Target, a SiaC family regulatory phosphoprotein domain-containing protein from Cytophagales (possibly one domain of it): MNSLYIDKETYTPFIHFNTTNNHFQISGESSSEDSNNFYNPVLTWLDNYLANDRRSIKFDIYISYYNTHSSQVVFQILDKMNSHAMKQHVSVDVNWHVGILDVDMKEDGEDFKEDFTALKFNILETQEA

Starting antibody Fv, heavy chain (HC) and light chain (LC), each numbered sequentially: VH: DVQLQESGPSLVKPSQTLSLTCSVTGDSVTSQYWSWIRKFPGNRLEYMGYVSDTGEAGYNPSLKSRISITRDTSKNQYYLDLNSVTTEDTATYYCANRSGNYWGQGTLVTVSA VL: DIVLTQSPATLSVTPGNSVSLSCRASQSVAIYVHWYQQKSHESPRLLIKYASRLMSGIPSRFSGSGSGTDFTLSINSVETEDFGMYFCQQSLFEILTFGGGTKLEIK

Backbone model:
């Protein structure tokens, strides 16, 4: 199955789900008013891929800001990842990257970590440039 | 501002390795994804692969056993190596950023005995 | 694997007339189709991103439309400098694919 790749834009993140090494990443801001249309091909791709993939996944998430609808989609993505880890008995390593001063995103990461217990969920703080 | 320039041989013998360099100015080779694309006689374009902002590479499956794309951040260059070439690898080779808004001028590589 | 089928292969037009070029994807690529122009001995030039976004410096006689599997590049009132090859390209997937091209030539 072809790896998913979507360039970053002003209100939508960069997405690269690499099927060769099962390294998935989302990076940037997710604040589009049209987030359903942006994420529909991502969610469809992910459902199709996980139906047939049986390998461990490394998932790096660098979201600097997201609106409410985007946070609901991130929940859905993490739920699919959690189910994959449970069903295939594989490691899904999620790295939630946050700026050291971003209390809100850190709290969201802690909440996701509590919600998705089948994931190896790591909250990684980075210093601001 | 951003400029790309291909360099390398214009003639390669069958079974040899084709090696090309792309020199990037006006931007860092670590700032985005950089690609190699080739155009065959008859105007067919083929995406060969990329090197990422972190130095990871991805390749067209049709070339995977023969292709390597690497970079050198100190020289601000990235490279194409294509092994075991045949006459069917004769093409104009372009470097470009993956977004497609910056292209080199292209270099014709002929594979001939 | 994504196949982009461009039609027609060759399009002959008298300058001043308008044309439409078709690109069809073998599966949905959402809005992630881009259009390039390539003249003889030149590198490809990006005209349209994301099906309909006209790039800076491209004449307004160029426009694009479509989503999913069917995409169109339109040129209103073709000028003599517009003759050359036109390619569509998809970017929803890691490995980009190009259409076979449409040659726009003088009638």
């Amino acid at each position: 199955m072809n790896s998913l790749y979507i360039d970053k834009e002003t209100y939508t993140p960069f997405i690269h789900f690499n099927t060769t090494n099962n390294h998935f990443q989302i990076s940037g801001e997710s604040s589009s008013e049209d987030s359903n249309n942006f994420y529909n091909p991502v969610l469809t791709w992910l459902d199709n891929y996980l139906a047939n993939d049986r390998r461990s996944i490394k998932f790096d998430i660098y979201i600097s800001y997201y609106n409410t609808h985007s946070s609901q989609v991130v929940f859905q993505i993490l739920d699919k990842m959690n189910s994959h880890a449970m069903k295939q008995h594989v490691s899904v390593d999620v790295n939630w990257h946050v700026g050291i001063l971003d209390v809100d995103m850190k709290e969201d990461g802690e909440d996701f970590k509590e919600d998705f217990t089948a994931l190896k969920f790591n909250i990684l703080e980075t210093q601001e440039a | 501002d951003v400029q790309l320039q291909e360099s390398g041989p214009s003639l390669v013998k069958p079974s040899q390795t084709l090696s090309l360099t792309c020199s990037v100015t006006g931007d860092s080779v670590t700032s985005q994804y950089w690609s190699w694309i080739r155009k065959f006689p008859g105007n067919r374009l083929e995406y060969m692969g990329y090197v990422s902002d972190t130095g990871e590479a991805g390749y067209n499956p049709s070339l995977k056993s023969r292709i390597s794309i690497t970079r050198d951040t100190s020289k601000n260059q990235y490279y194409l190596d294509l092994n075991s070439v045949t006459t069917e690898d004769t093409a104009t080779y372009y470097c470009a950023n993956r977004s497609g808004n910056y292209w080199g001028q292209g270099t014709l590589v002929t594979v001939s005995a | 694997d994504i196949v982009l089928t461009q039609s027609p292969a060759t399009l002959s037009v008298t300058p001043g007339n308008s044309v439409s070029l078709s690109c069809r994807a073998s599966q949905s690529v959402a809005i992630y189709v881009h259009w390039y122009q390539q003249k003889s001995h030149e590198s490809p030039r990006l005209l349209i991103k994301y099906a309909s976004r006209l790039m800076s410096g491209i004449p307004s006689r160029f426009s694009g439309s479509g989503s999913g599997t069917d995409f169109t590049l339109s040129i209103n009132s073709v000028e003599t400098e517009d003759f050359g090859m036109y390619f569509c390209q998809q970017s929803l997937f890691e490995i980009l694919t190009f259409g076979g091209g449409t040659k726009l030539e003088i009638k």

No laboratory measurements stand behind these notes: the structures and the binding outcomes alike are computational predictions.

## Candidate 1: HC E56Y with LC F93N

As a variant of the starting design, the first parent, the pair E56Y (HC) and F93N (LC) was predicted to be a far weaker binder of the target. The parent was kept. HC Glu56, in CDR-H2, had made only marginal contact with the target's His23. LC Phe93, in CDR-L3, had packed against the target's Asn2 and Trp45. With both edits in place, the model no longer gave a reliable arrangement of the complex, so the new contacts could not be read. A likely contributor was the exchange of a large aromatic ring for a small polar side chain beside Trp45, though the edits were not separated.

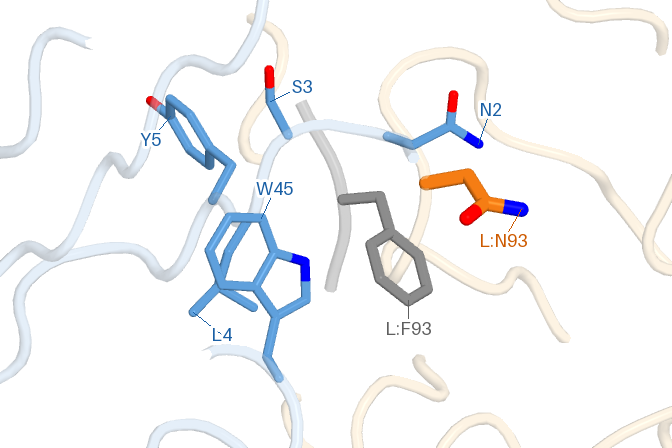
LC F93N, with the old side chain in gray, the new one in orange and the target's Asn2, Ser3, Leu4, Tyr5 and Trp45 in blue. Only one of the repeated predictions is pictured each time, with dashes for its possible hydrogen bonds; the text follows the consensus of the predictions, so the two can differ.

## Candidate 2: LC Y32F with LC R53I

With Y32F and R53I, both in the light chain, binding was predicted to weaken greatly, and the parent stayed as it was. Tyr32, in CDR-L1, had packed on the target's Ile6; Phe32 kept that contact and added Phe38. Arg53, in CDR-L2, had formed a salt bridge with the target's Glu9, while Ile53 made no lasting contact. LC Lys49 picked up a salt bridge with Glu9, but LC Glu94 lost its hydrogen bond to His16. Isoleucine carries no charge to pair with Glu9, which may have contributed to the loss.

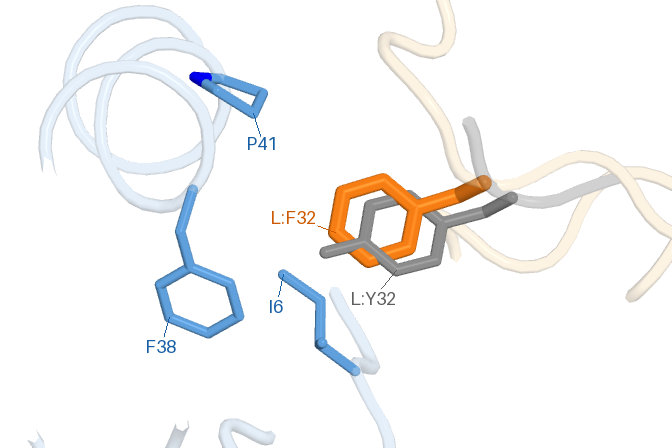
LC Y32F, shown with the target's Ile6, Phe38 and Pro41.

## Candidate 3: HC Q32E with LC I95L

Swapping in Q32E (HC) and I95L (LC) was predicted to leave a better binder of the target, and this candidate became the new parent. HC position 32 lies in CDR-H1 and LC position 95 in CDR-L3. Neither residue touched the target steadily before or after the change. The listed contacts therefore do not explain the gain, nor do they show which edit mattered.

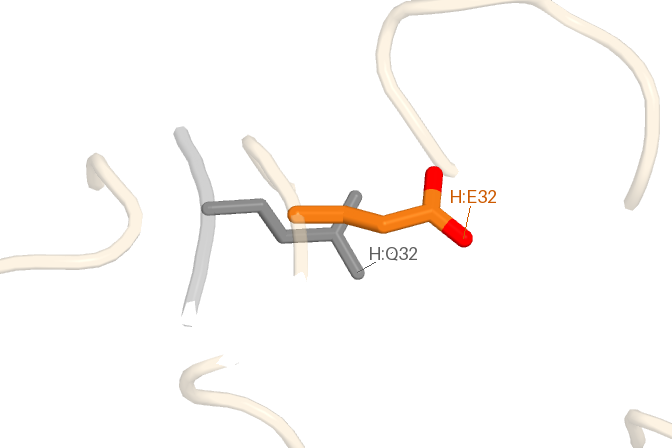
HC Q32E, with no target residue close enough to be drawn.

## Candidate 4: HC S99A with LC Y32F

As a variant of the new parent, the pair S99A (HC) and Y32F (LC) was predicted to be a far weaker binder, and it was not carried forward. HC Ser99, in CDR-H3, had hydrogen-bonded to the target's Asp7; Ala99 made no steady contact. LC Phe32 again packed on Ile6 and Phe38, where Tyr32 had packed on Ile6 alone. LC Glu94 again lost its hydrogen bond to His16. Alanine has no hydroxyl with which to replace serine's hydrogen bond, a plausible part of the cost, but Y32F may have shared in it.

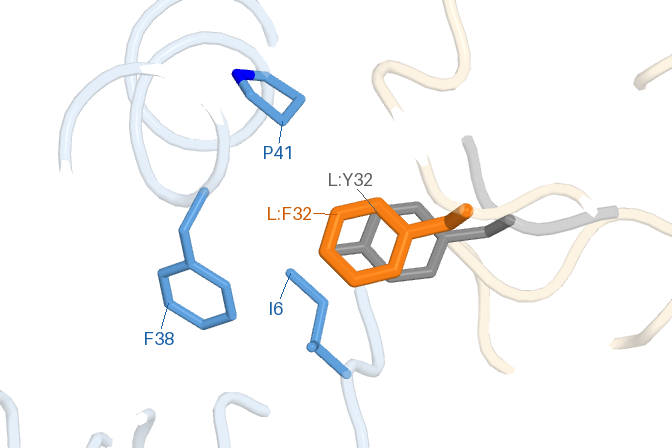
LC Y32F, shown with the target's Ile6, Phe38 and Pro41.

## Candidate 5: LC A30V with LC R53H

With A30V and R53H in the light chain, binding was predicted to weaken greatly, so the parent remained in place. Ala30, in CDR-L1, had packed on the target's Pro41, and Val30 did the same. Arg53 had paired with Glu9, a contact that His53 did not hold. Two contacts appeared elsewhere: HC Tyr33 packed on His16, and LC Lys49 formed a salt bridge with Asp7. Histidine is shorter than arginine and often uncharged, which may be why the pairing with Glu9 was lost.

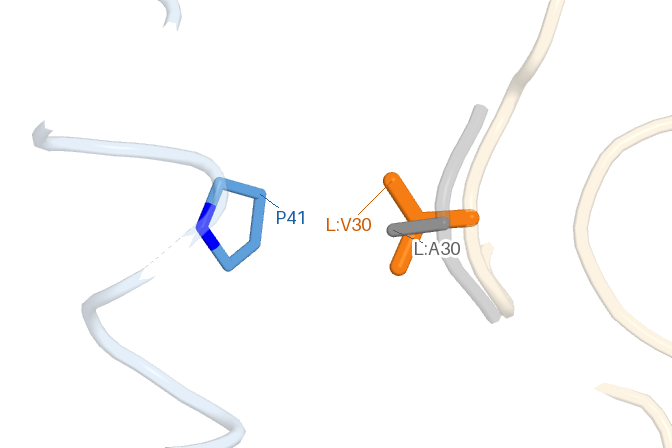
LC A30V, shown with the target's Pro41.

## Candidate 6: LC I31K with LC F93Y

Swapping in I31K and F93Y, both in the light chain, was predicted to leave a weaker binder of the target, and the parent was retained. Position 31, in CDR-L1, had no steady contact with the target as either isoleucine or lysine. At position 93, phenylalanine had packed on Asn2 in this parent; tyrosine packed on both Asn2 and Trp45. The contact list thus grew while predicted binding fell, and it offers no explanation for the decline.

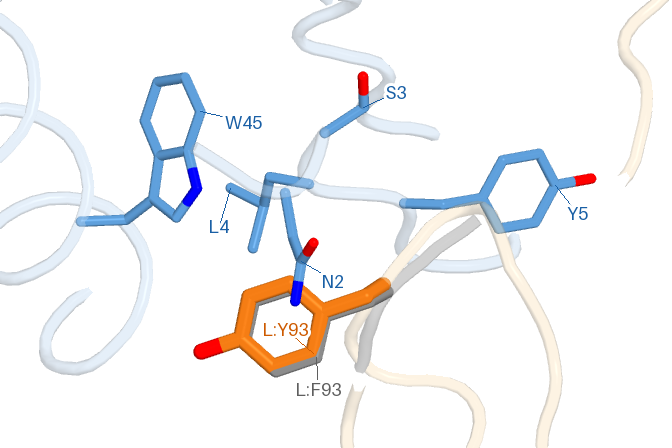
LC F93Y, shown with the target's Asn2, Ser3, Leu4, Tyr5 and Trp45.

## Candidate 7: LC S91T with LC L92E

As a variant of the parent, the CDR-L3 pair S91T and L92E was predicted to be a far weaker binder of the target. The parent went forward unchanged. Ser91 had only brushed the target's Tyr5. Leu92 had done more, packing on Leu4 and Ile6 while its backbone hydrogen-bonded with the backbone of Tyr5. The edited complex could not be placed with confidence. Putting a charged glutamate where leucine had met two greasy side chains probably hurt, although S91T came along with it.

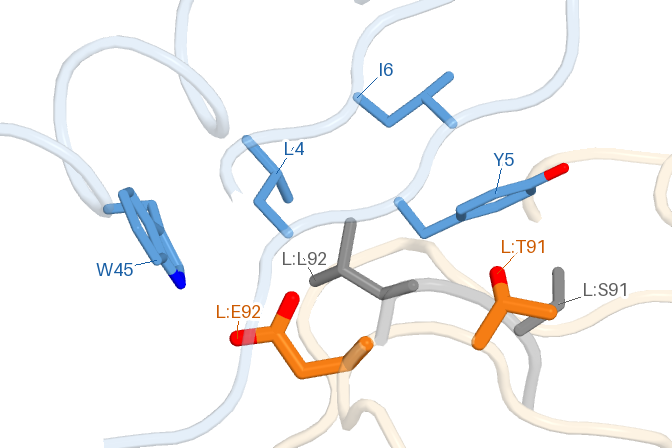
LC S91T and L92E, shown with the target's Leu4, Tyr5, Ile6 and Trp45.

## Candidate 8: HC Y33I with LC L92A

With Y33I (HC) and L92A (LC), binding was predicted to weaken greatly, and the parent held its place. HC Tyr33, in CDR-H1, had packed on the target's Tyr5 and Phe14. LC Leu92 had packed on Leu4 and Ile6, with its backbone bonded to that of Tyr5. The model again lost a dependable arrangement of the two proteins. Alanine offers much less hydrophobic surface than leucine, a possible reason for the fall, but the heavy-chain edit was not tested apart from it.

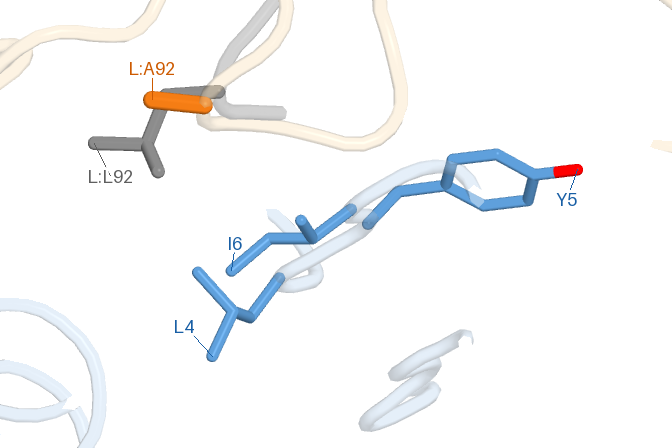
LC L92A, shown with the target's Leu4, Tyr5 and Ile6.

## Candidate 9: HC Y33S with LC Y32W

Swapping in Y33S (HC) and Y32W (LC) was predicted to leave a better binder of the target, and this candidate became the parent. HC Ser33 hydrogen-bonded to the target's Tyr5, where Tyr33 had packed on Tyr5 and Phe14. LC Trp32 packed on Ile6, Phe38 and Pro41, where Tyr32 had reached only Ile6. HC Tyr50 now packed on Tyr5, HC Arg98 paired with Asp7, and LC Phe93 packed on Leu4. Against that, HC Ser99 lost its hydrogen bond to Asp7 and LC Arg53 its salt bridge with Glu9. Tryptophan's larger aromatic surface may have helped, but the edits were not separated.

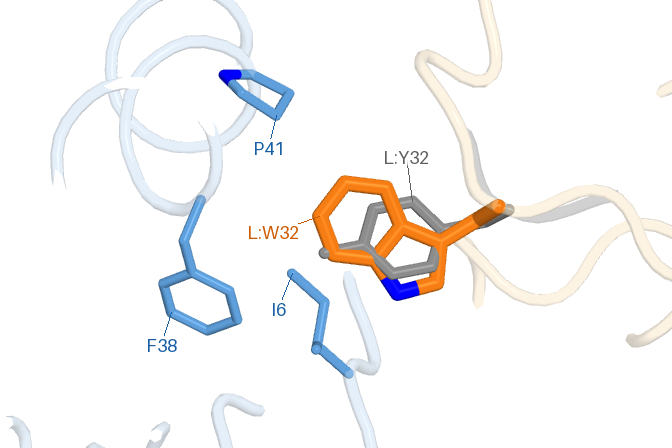
LC Y32W, shown with the target's Ile6, Phe38 and Pro41.

## Candidate 10: HC Y50H with HC R98P

As a variant of the parent, the heavy-chain pair Y50H and R98P was predicted to be a far weaker binder, and it was set aside. Tyr50, in CDR-H2, had packed on the target's Tyr5. Arg98, in CDR-H3, had packed on Tyr5 too and formed a salt bridge with Asp7. With both replaced, no trustworthy arrangement emerged. Proline cannot supply arginine's positive charge to Asp7, which may account for some of the loss; the share due to Y50H is unknown.

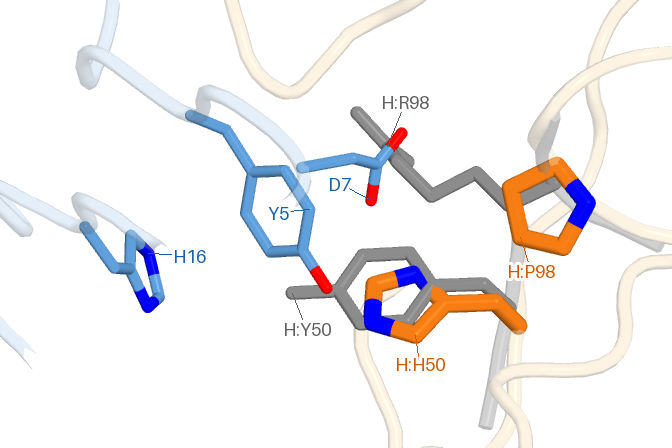
HC Y50H and R98P, laid onto the earlier design's pose, with the target's Tyr5, Asp7 and His16.

## Candidate 11: HC S33P with LC I31T

With S33P (HC) and I31T (LC), binding was predicted to improve, and the pair was carried into a new parent. HC Ser33 had hydrogen-bonded to the target's Tyr5; Pro33 made only a fleeting contact there. LC position 31 had no steady contact as isoleucine or as threonine. A contact was lost and none was gained, so the interface does not account for the improvement.

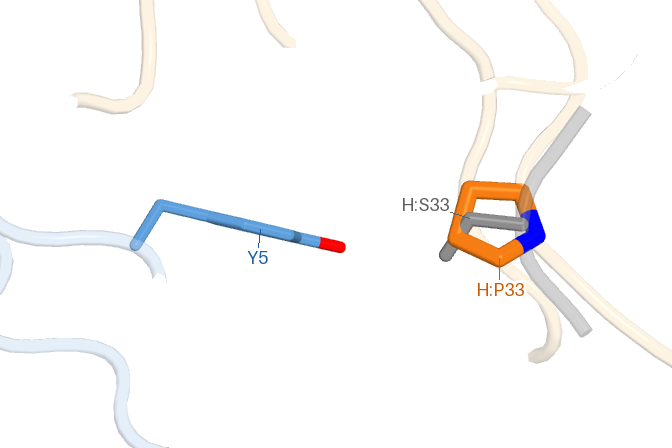
HC S33P, shown with the target's Tyr5.

## Candidate 12: LC W32Y with LC L95I

Swapping in W32Y and L95I, which restored the starting residues at two light-chain positions, was predicted to leave an about equally good binder of the target. The parent, with Trp32 and Leu95, was kept. Tyr32 packed on Ile6 but not on Phe38 or Pro41, both of which Trp32 had reached. LC Phe93 also lost its packing on Leu4. Position 95 made no steady contact either way. The smaller tyrosine ring plausibly covered less of the target, yet that brought no clear predicted penalty in this pairing.

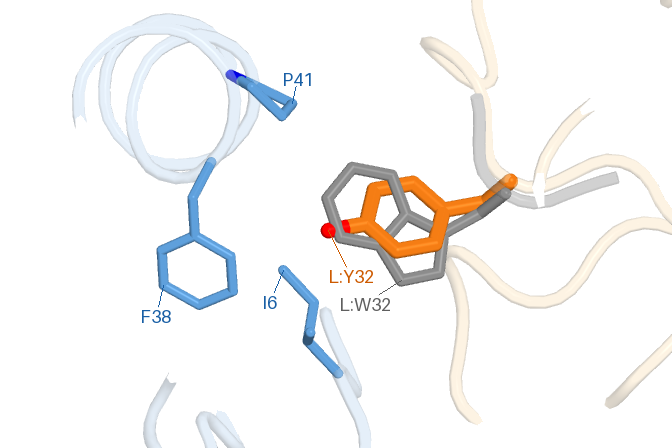
LC W32Y, shown with the target's Ile6, Phe38 and Pro41.

## Candidate 13: LC S91D with LC E94Q

As a variant of the parent, the CDR-L3 pair S91D and E94Q was predicted to be a far weaker binder of the target, and the parent stood. Ser91 had only grazed Tyr5. Glu94 had packed on the target's Ser3 and Tyr5, hydrogen-bonded to His16, and joined its backbone to that of Ser3. After the edits the model could not dock the pair reliably. Glutamine is close to glutamate in size but lacks its negative charge, which may have mattered near His16; S91D could equally have contributed.

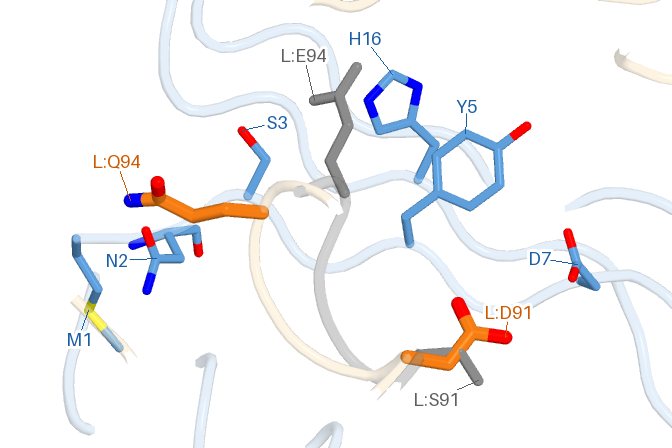
LC S91D and E94Q, laid onto the earlier design's pose, with the target's Met1, Asn2, Ser3, Tyr5, Asp7 and His16.

## Candidate 14: LC Y50R with LC F93V

With Y50R and F93V in the light chain, binding was predicted to weaken, and the parent was not replaced. Tyr50, in CDR-L2, had packed on and hydrogen-bonded to the target's Glu9; Arg50 formed a salt bridge with it instead, and LC Arg53 gained one as well. Phe93 had packed on Asn2, Leu4 and Trp45, whereas Val93 kept only Asn2. The smaller, non-aromatic valine may have cost more than the added charge pairs returned.

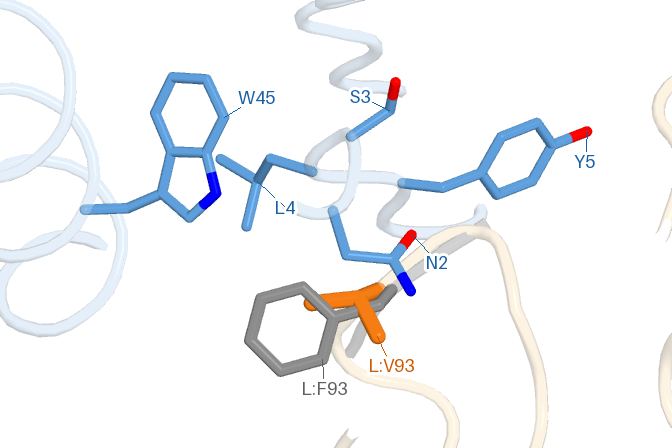
LC F93V, shown with the target's Asn2, Ser3, Leu4, Tyr5 and Trp45.

## The final design

The best design overall was candidate 11, predicted to bind far better than the starting antibody. It carried Q32E and Y33P in HC, and I31T, Y32W and I95L in LC.

VH: DVQLQESGPSLVKPSQTLSLTCSVTGDSVTSEPWSWIRKFPGNRLEYMGYVSDTGEAGYNPSLKSRISITRDTSKNQYYLDLNSVTTEDTATYYCANRSGNYWGQGTLVTVSA VL: DIVLTQSPATLSVTPGNSVSLSCRASQSVATWVHWYQQKSHESPRLLIKYASRLMSGIPSRFSGSGSGTDFTLSINSVETEDFGMYFCQQSLFELLTFGGGTKLEIK

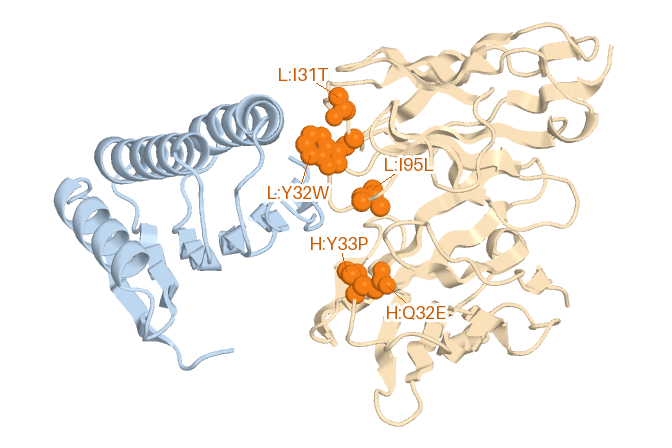
The whole final complex, with the target in pale blue, the binder in pale orange and the side chains that differ from the start as orange spheres.

## What this target wants from a binder

The predictions favor a light chain that covers the target's Leu4 and Ile6 with hydrophobic surface. Leucine at LC 92 filled that role, and both candidates that replaced it, with glutamate or alanine, fell far. Phenylalanine suited LC 93 beside Asn2 and Trp45: asparagine, tyrosine and valine all came in weaker, though each arrived with a partner. At LC 32, tryptophan made the broadest contacts, but tyrosine did about as well in one pairing; phenylalanine appeared only in two much weaker candidates.

Charge and polarity appear to matter around the target's Asp7, Glu9 and His16. The predictions favor keeping glutamate at LC 94, tyrosine at LC 50, and tyrosine and arginine at HC 50 and 98, although none of these was tested alone. Arginine at LC 53 is a less certain case: both replacements accompanied large losses, yet its salt bridge with Glu9 was absent from the best design.

HC 33 needed no large side chain, since serine and then proline appeared in improved candidates. The gains involving HC 32, LC 31 and LC 95 remain unexplained by contacts. What the predictions advise against is placing charge at LC 92, shrinking LC 92 or LC 93, and giving up arginine at HC 98, with the caution that paired edits blur each of these lessons.